# Shaping a minibinder against a Por secretion sorting domain

A glutamate projects from a strand of the target, with an arginine beside it and a largely hydrophobic surface nearby. The target is the Por secretion system C-terminal sorting domain from Raineya orbicola, and the binder is a 65-residue helical miniprotein. Every structure and binding verdict here comes from computation, not experiment.

Target sequence: MYNPVLENWAVERVYPNPAQNKANIDLVALFDENYTIKLFNLQGIEMYEQKGSINKGFNQIEVQFGNNLPKGTYLLLLTTPSQMYQHKLIVQ

Starting binder: DLATGNVSPETAQRLRQIIGALTLILVSLYEAEDASTSRRARREIREAIAETREVLGATVDLIPN

The predicted pose of the binder on its target:
Amino acid sequence: MYNPVLENWAVERVYPNPAQNKANIDLVALFDENYTIKLFNLQGIEMYEQKGSINKGFNQIEVQFGNNLPKGTYLLLLTTPSQMYQHKLIVQ
Amino acid sequence: DLATGNVSPETAQRLRQIIGALTLILVSLYEAEDASTSRRARREIREAIAETREVLGATVDLIPN
């Protein structure tokens, strides 16, 4: 698919990666929604959760997972009722 | 028909396709910025990002709430 149809929102970038105690998600949304962000370790264990709101237009979500996460590779999962997005996040 | 508010379903679908394409371009521009070792190239890429985001935002505004 060369020109995918945006459903309700799309992620522009996730940074920094690697991250230390937080990461940002920039995204564009067509409608307001509530989100949940989770970080899972490589064993599939949920290590962090954050909830908030997405507004129509541009959004920057600061994922403030803090200094208590062990260093390593995580799966970042961003969900809303309409859709989900996955990203590999390296915490250093 | 592109005034604020009432767009046809066909036009809304076309706008969603344009938004999708602009988002893919924006993702590619961020990747190019990260890969660049030239200060001049990064500045030019950053300017293209800003222009792309401006058009993307304006296009999103055309989608009815």
């Amino acid at each position: 698919m060369y020109n995918p149809v945006l459903e309700n929102w799309a992620v522009e970038r996730v940074y920094p990666n690697p991250a230390q105690n937080k990461a940002n998600i920039d995204l564009v949304a067509l409608f307001d929604e509530n989100y949940t962000i989770k970080l899972f370790n490589l064993q599939g264990i949920e290590m962090y959760e954050q909830k908030g709101s997405i507004n129509k237009g541009f959004n920057q979500i600061e994922v403030q997972f803090g200094n208590n996460l062990p260093k390593g590779t995580y799966l970042l999962l961003l969900t809303t009722p309409s859709q989900m997005y996955q990203h590999k996040l390296i915490v250093q | 028909d592109l005034a604020t508010g009432n767009v046809s379903p066909e036009t809304a679908q076309r706008l969603r396709q344009i938004i999708g394409a602009l988002t893919l371009i924006l993702v590619s521009l961020y990747e190019a910025e990260d890969a660049s070792t030239s200060r001049r190239a990064r500045r030019e890429i950053r300017e293209a990002i800003a222009e792309t985001r401006e058009v993307l935002g304006a296009t999103v505004d055309l989608i009815p709430n």

That glutamate is Glu12. The binder's second helix runs past the target's Leu6, Ala10, Glu12 and Arg13, while its third helix and tail reach Glu12, Val28, Leu30, Lys56 and Phe58. Each variant is compared with the reference, the best design so far.

## 1. R53M

The binder's Arg53, on the third helix, forms a salt bridge with the target's Glu12 and leans against Phe58. For predicted binding, R53M is severely detrimental. The variant cannot be placed reliably, so its contacts are unknown. Methionine offers length without charge, which suggests the salt bridge matters.

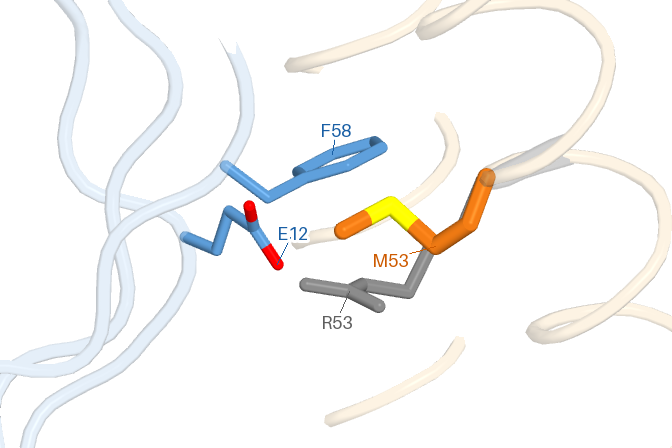
R53M overlaid on the earlier pose near Glu12 and Phe58, with the old side chain gray, the new one orange and target residues blue. Throughout, dashed lines are the polar contacts of just the one model drawn; some don't hold up in repeat predictions, and the text doesn't count them.

## 2. T23H

The binder's Thr23, midway along the second helix, rests on the target's Ala10. The predicted outlook for T23H is positive, and it becomes the reference. Histidine also reaches the target's Leu6, Val11 and Glu12 and hydrogen-bonds to the Val11 backbone, while the binder's Arg16 gains a main-chain hydrogen bond with Leu6. The larger polar ring probably fits the strand edge more fully.

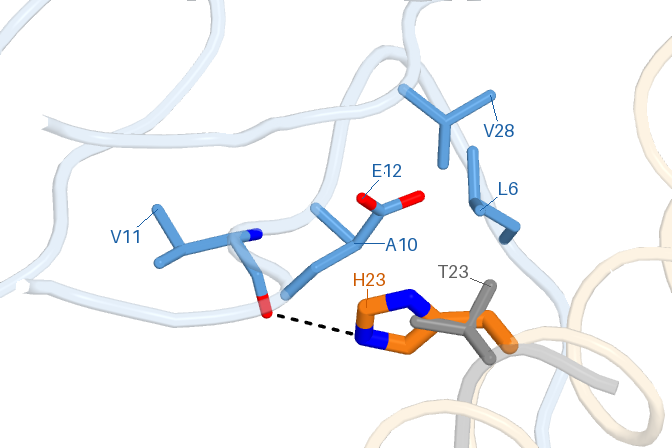
T23H with the target's Leu6, Ala10, Val11, Glu12 and Val28.

## 3. I19A

One turn earlier, the binder's Ile19 lies against the target's Leu6 and Leu30. With I19A, predicted affinity improves, and the edit is kept. Alanine retains only Leu6, and the binder's His23, Val27 and Tyr30 lose contact with Glu12. These losses do not explain the gain, though a smaller side chain might let the helix settle differently.

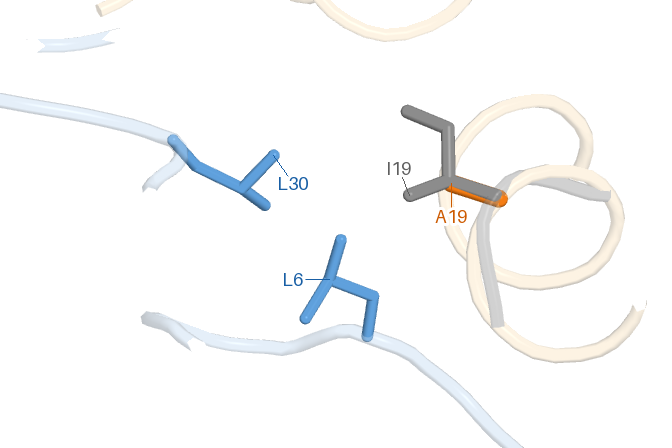
I19A with the target's Leu6 and Leu30.

## 4. H23T

The binder's His23 now contacts the target's Ala10 and hydrogen-bonds to the Val11 backbone. Under H23T, modelled binding holds steady, so histidine stays. Threonine only grazes the target's Ala10, Val11 and Val28, while the binder's Val27 regains Glu12. Histidine's earlier advantage may depend on its surroundings, which now include Ala19.

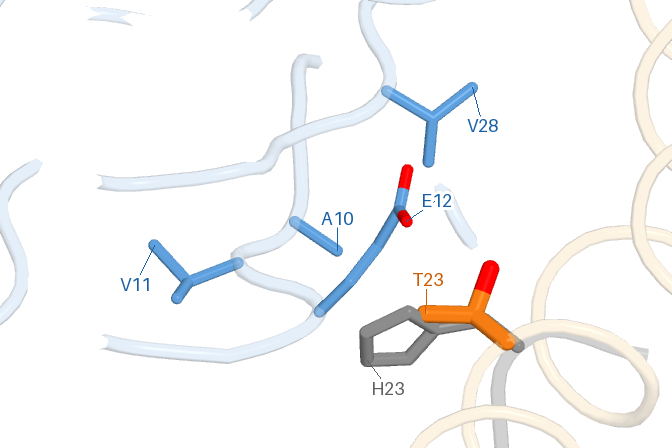
H23T with the target's Ala10, Val11, Glu12 and Val28.

## 5. T4N

The binder's Thr4, in the first helix, has no consistent contact with the target. As far as predicted binding goes, T4N is neutral and is not kept. Asparagine merely brushes the target's Lys56, probably too lightly to matter.

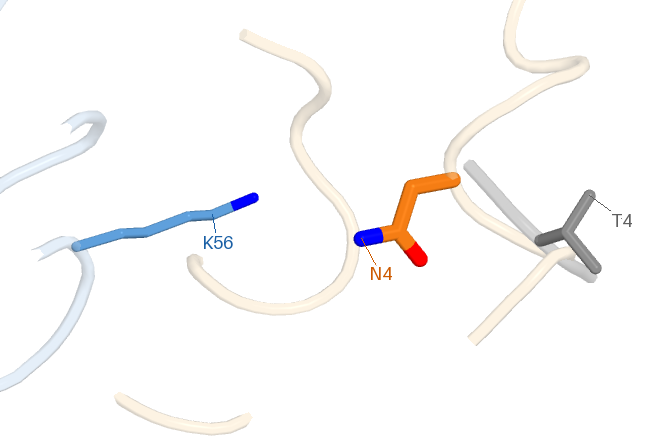
T4N near the target's Lys56, with the old binder overlaid on the new pose.

## 6. V27L

The binder's Val27, on the second helix, skims the target's Val11 and Glu12. The computed outlook for V27L is neutral, and the reference stands. Leucine meets Glu12 more firmly, but extra hydrocarbon beside a carboxylate presumably offers little.

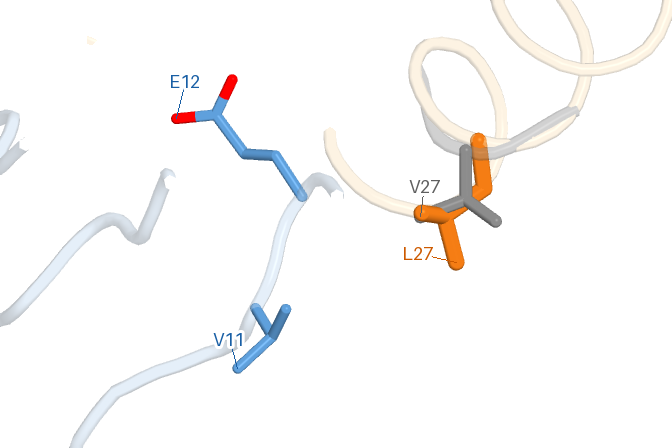
V27L with the target's Val11 and Glu12.

## 7. H23D + Y30F + V60G

The binder's His23 engages the target's Ala10 and Val11, Tyr30 lies along Arg13, and Val60 sits against Leu30 and Lys56. Predicted affinity falls sharply, and the set is discarded.

Asp23 brings negative charge close to the target's Glu12, Phe30 contacts Glu12 and Arg13, and Gly60 hardly reaches valine's former partners. The binder's Asp61 gains a salt bridge to Lys56, but Ile63 loses its backbone hydrogen bond there. Repulsion and lost packing are both plausible causes, and this variant cannot separate them.

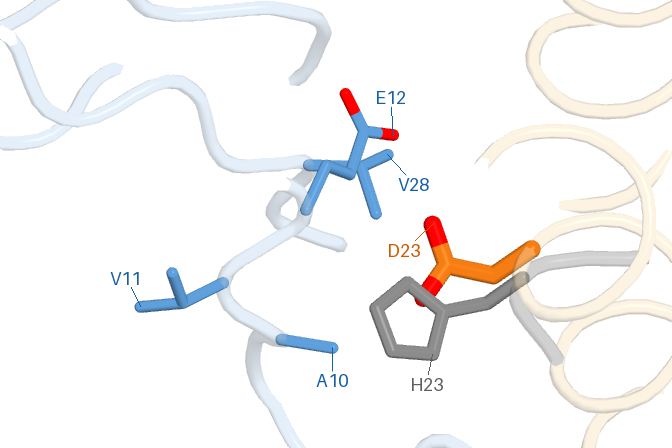
H23D with the target's Ala10, Val11, Glu12 and Val28.

## 8. V60A

The binder's Val60, late in the third helix, nestles against the target's Leu30 and Lys56. With V60A, modelled binding deteriorates steeply, so valine stays. Alanine, like glycine before it, scarcely reaches either residue. The position seems to need enough hydrophobic bulk to meet the leucine and the lysine's aliphatic stem.

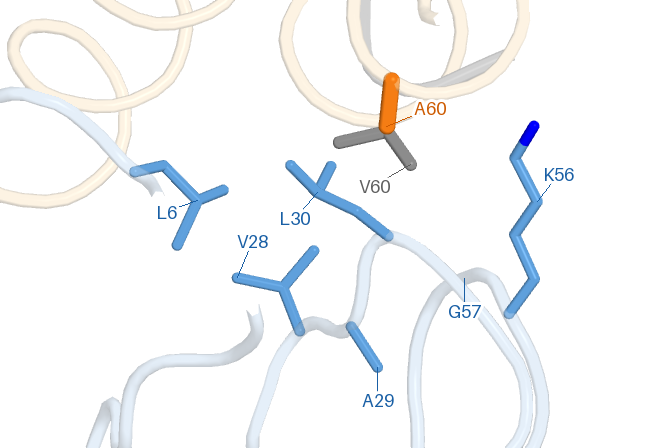
V60A with the target's Leu6, Val28, Ala29, Leu30, Lys56 and Gly57.

## 9. Q17R + Y30R + E47R

The binder's Gln17 grazes the target's Pro4 and Val5, Tyr30 contacts Arg13, and Glu47 has no lasting partner on the target. For predicted binding the combination is beneficial, and all three edits enter the reference.

Arg17 remains marginal and Arg47 stays clear of the interface. Arg30 lies along the target's Glu12 and Arg13, forming a salt bridge with the former despite the like charge of the latter. That bridge is an attractive explanation, but the edits arrive together.

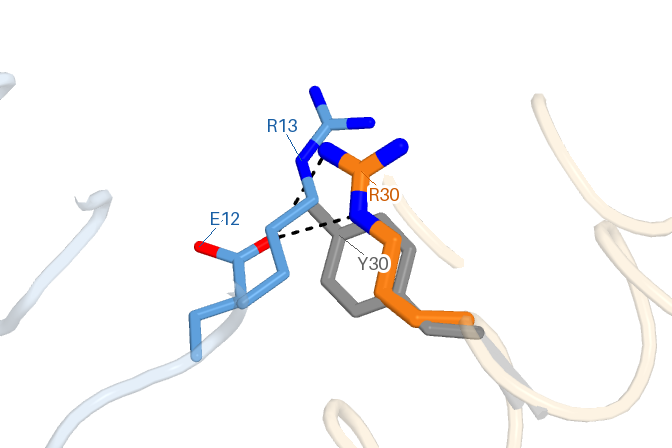
Y30R with the target's Glu12 and Arg13.

## 10. R53T

The binder's Arg53 contacts the target's Phe58 and shares Glu12 with Arg30. The predicted outlook for R53T is strongly negative, and arginine stays. Threonine keeps only Phe58, and the binder's Arg30 loses its own salt bridge too. With methionine also faring badly, a long cationic side chain here appears to organize the contacts around Glu12.

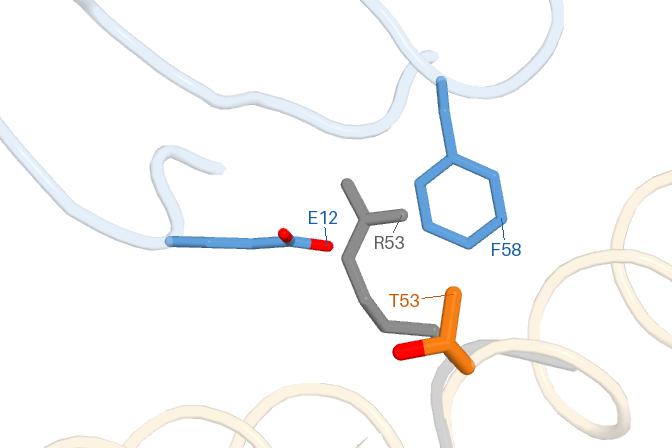
R53T with the target's Glu12 and Phe58.

## 11. L26F

The binder's Leu26, on the second helix, sits against the target's Glu12. With L26F, computed affinity worsens greatly, and the edit is dropped. Phenylalanine still touches Glu12, but the binder's Arg53 loses its salt bridge and His23 shifts from Val11 toward Glu12. The ring probably crowds the charge pair.

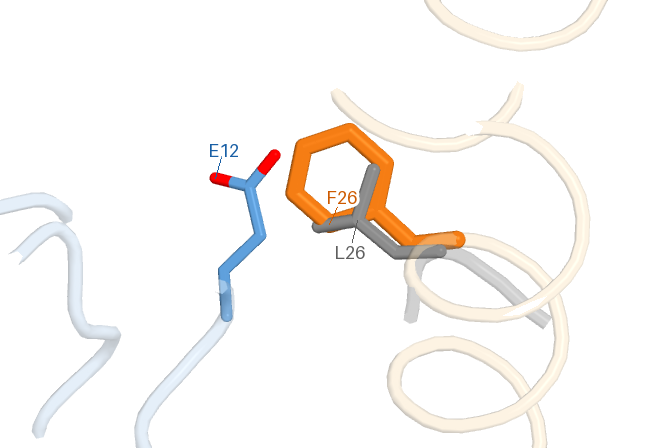
L26F with the target's Glu12.

## 12. R16M

The binder's Arg16, early in the second helix, contacts the target's Leu6 and Leu30 and makes a main-chain hydrogen bond with Leu6. Predicted binding holds level with R16M, leaving the reference unchanged. Methionine preserves these interactions and adds the target's Val5 and Glu7. Backbone and aliphatic length apparently matter more here than charge.

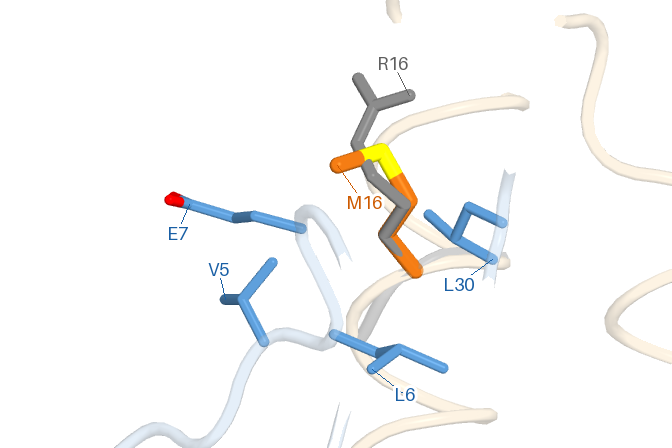
R16M with the target's Val5, Leu6, Glu7 and Leu30.

## 13. R17M + E33D + L56E

The binder's Arg17 brushes the target's Pro4 and Val5, Glu33 brushes Arg13, and Leu56 lies against Val28 and Phe58. For modelled binding the set is highly detrimental, and none of it is kept.

Met17 stays peripheral, Asp33 loses touch with the target, and Glu56 keeps Val28 but loses Phe58. The binder's Arg53 gains a salt bridge with the target's Asp26. A carboxylate on a hydrophobic patch is the likeliest culprit, although L56E is not isolated.

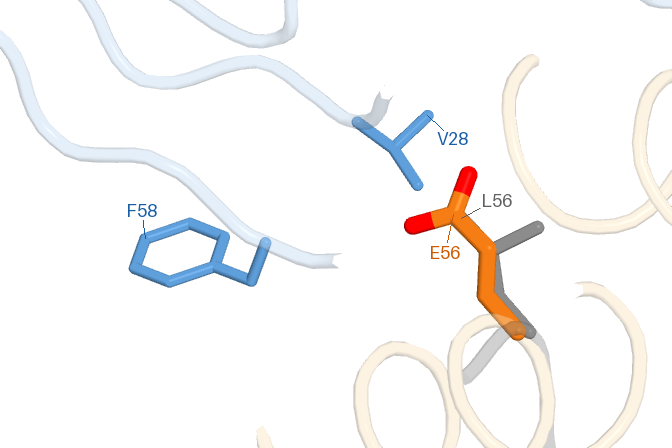
L56E with the target's Val28 and Phe58.

## 14. R30D

The binder's Arg30 pairs with the target's Glu12 while lying close to Arg13. The predicted outlook for R30D is negative, so arginine remains. Aspartate reverses the arrangement, bridging to Arg13 and facing like charge at Glu12. The glutamate seems the more valuable partner.

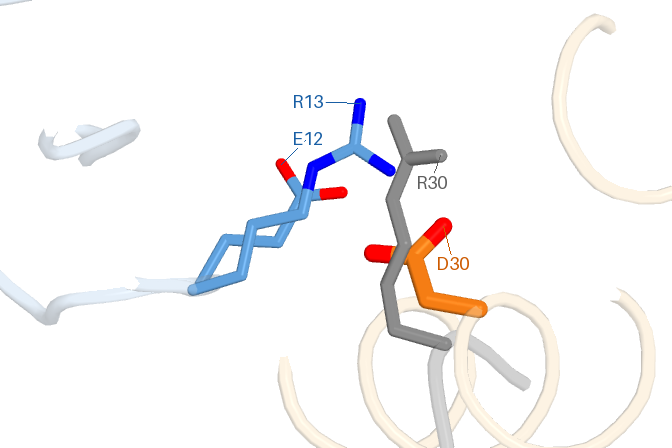
R30D with the target's Glu12 and Arg13.

## 15. R16M + A19I + R30W

The binder's Arg16 contacts the target's Leu6 and Leu30, Ala19 touches Leu6, and Arg30 bridges to Glu12. Computed affinity drops heavily, and the reference stands.

Met16 keeps only the target's Leu30, losing the main-chain bond to Leu6, while Ile19 contacts both leucines. Trp30 hydrogen-bonds to Glu12 in place of the salt bridge, and the binder's Leu24 moves from the target's Pro4 to Tyr2. Since R16M alone is tolerated, renewed bulk at 19 and lost charge at 30 are the main suspects, perhaps acting together.

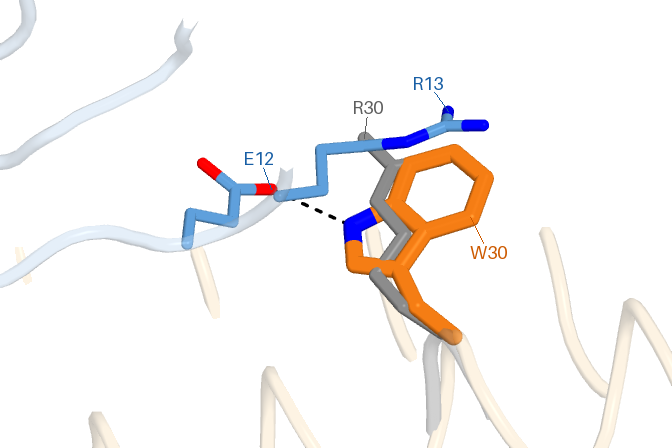
R30W with the target's Glu12 and Arg13.

## 16. R30Y

R30Y restores the binder's starting residue where Arg30 meets the target's Glu12 and Arg13. Predicted binding deteriorates, and arginine is retained. Tyrosine touches both residues but forms no salt bridge. This isolates a contribution from Arg30 and, together with the aspartate result, points to its positive charge.

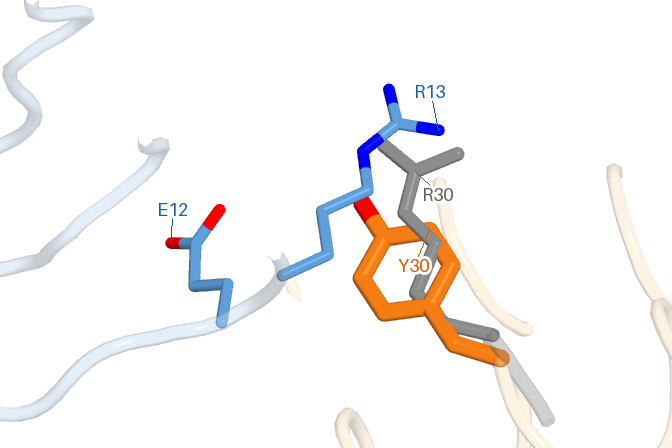
R30Y with the target's Glu12 and Arg13.

## 17. R17M

The binder's Arg17 only skims the target's Pro4 and Val5. For computed binding, R17M is neutral and is not adopted. Methionine is similarly loose against the target's Asn3, Pro4 and Val5. The loss in variant 13 therefore more likely comes from L56E, E33D or both.

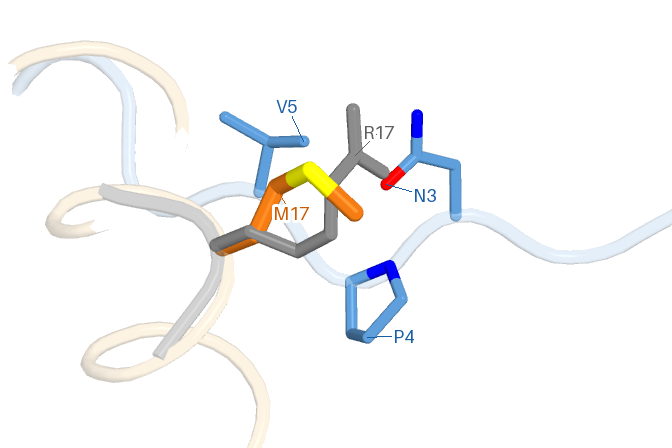
R17M with the target's Asn3, Pro4 and Val5.

## 18. D61E

The binder's Asp61, at the end of the third helix, has slight contact with the target's Lys56. The predicted outlook for D61E is neutral, so aspartate stays. Glutamate also just grazes the lysine, and its extra length apparently secures no stable pairing.

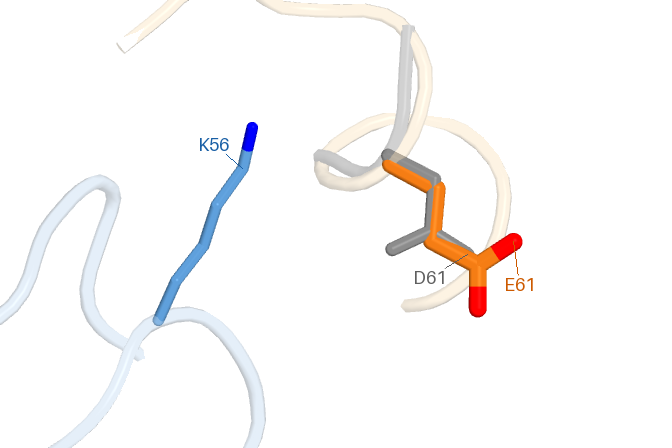
D61E with the target's Lys56.

## What this target wants

The best design is variant 9, carrying Q17R + I19A + T23H + Y30R + E47R. It is predicted to bind far better than the start, with a confidently modelled interface.

Final binder: DLATGNVSPETAQRLRRIAGALHLILVSLREAEDASTSRRARREIRRAIAETREVLGATVDLIPN

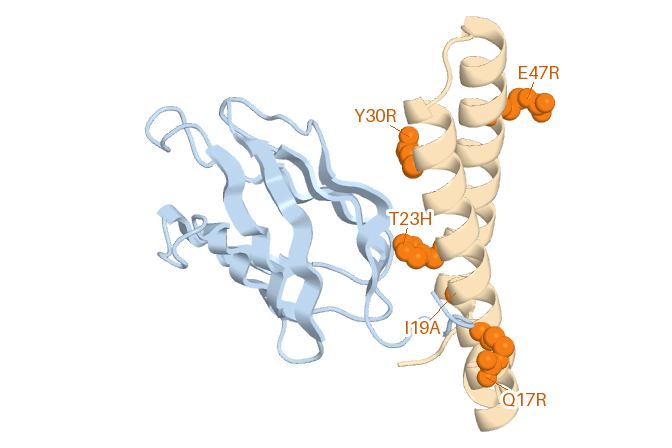
The final complex, with the target pale blue, the binder pale orange and side chains that differ from the start as orange spheres.

The predictions favor arginines at binder positions 53 and 30, both paired with the target's Glu12, and leucine rather than a bulky ring beside them at 26. They favor valine at 60 against the target's Leu30 and Lys56 and, less certainly, leucine at 56 against Val28 and Phe58.

On the binder's second helix, alanine is preferred to isoleucine at 19. Histidine at 23 hydrogen-bonds to the target's backbone, although threonine does about as well once Ala19 is present. Position 16 accepts arginine or methionine, and positions 4, 17, 27 and 61 tolerate the substitutions tried. The models argue against removing positive charge around the target's Glu12, placing acids near it, crowding its salt bridges, or shrinking the binder's Val60.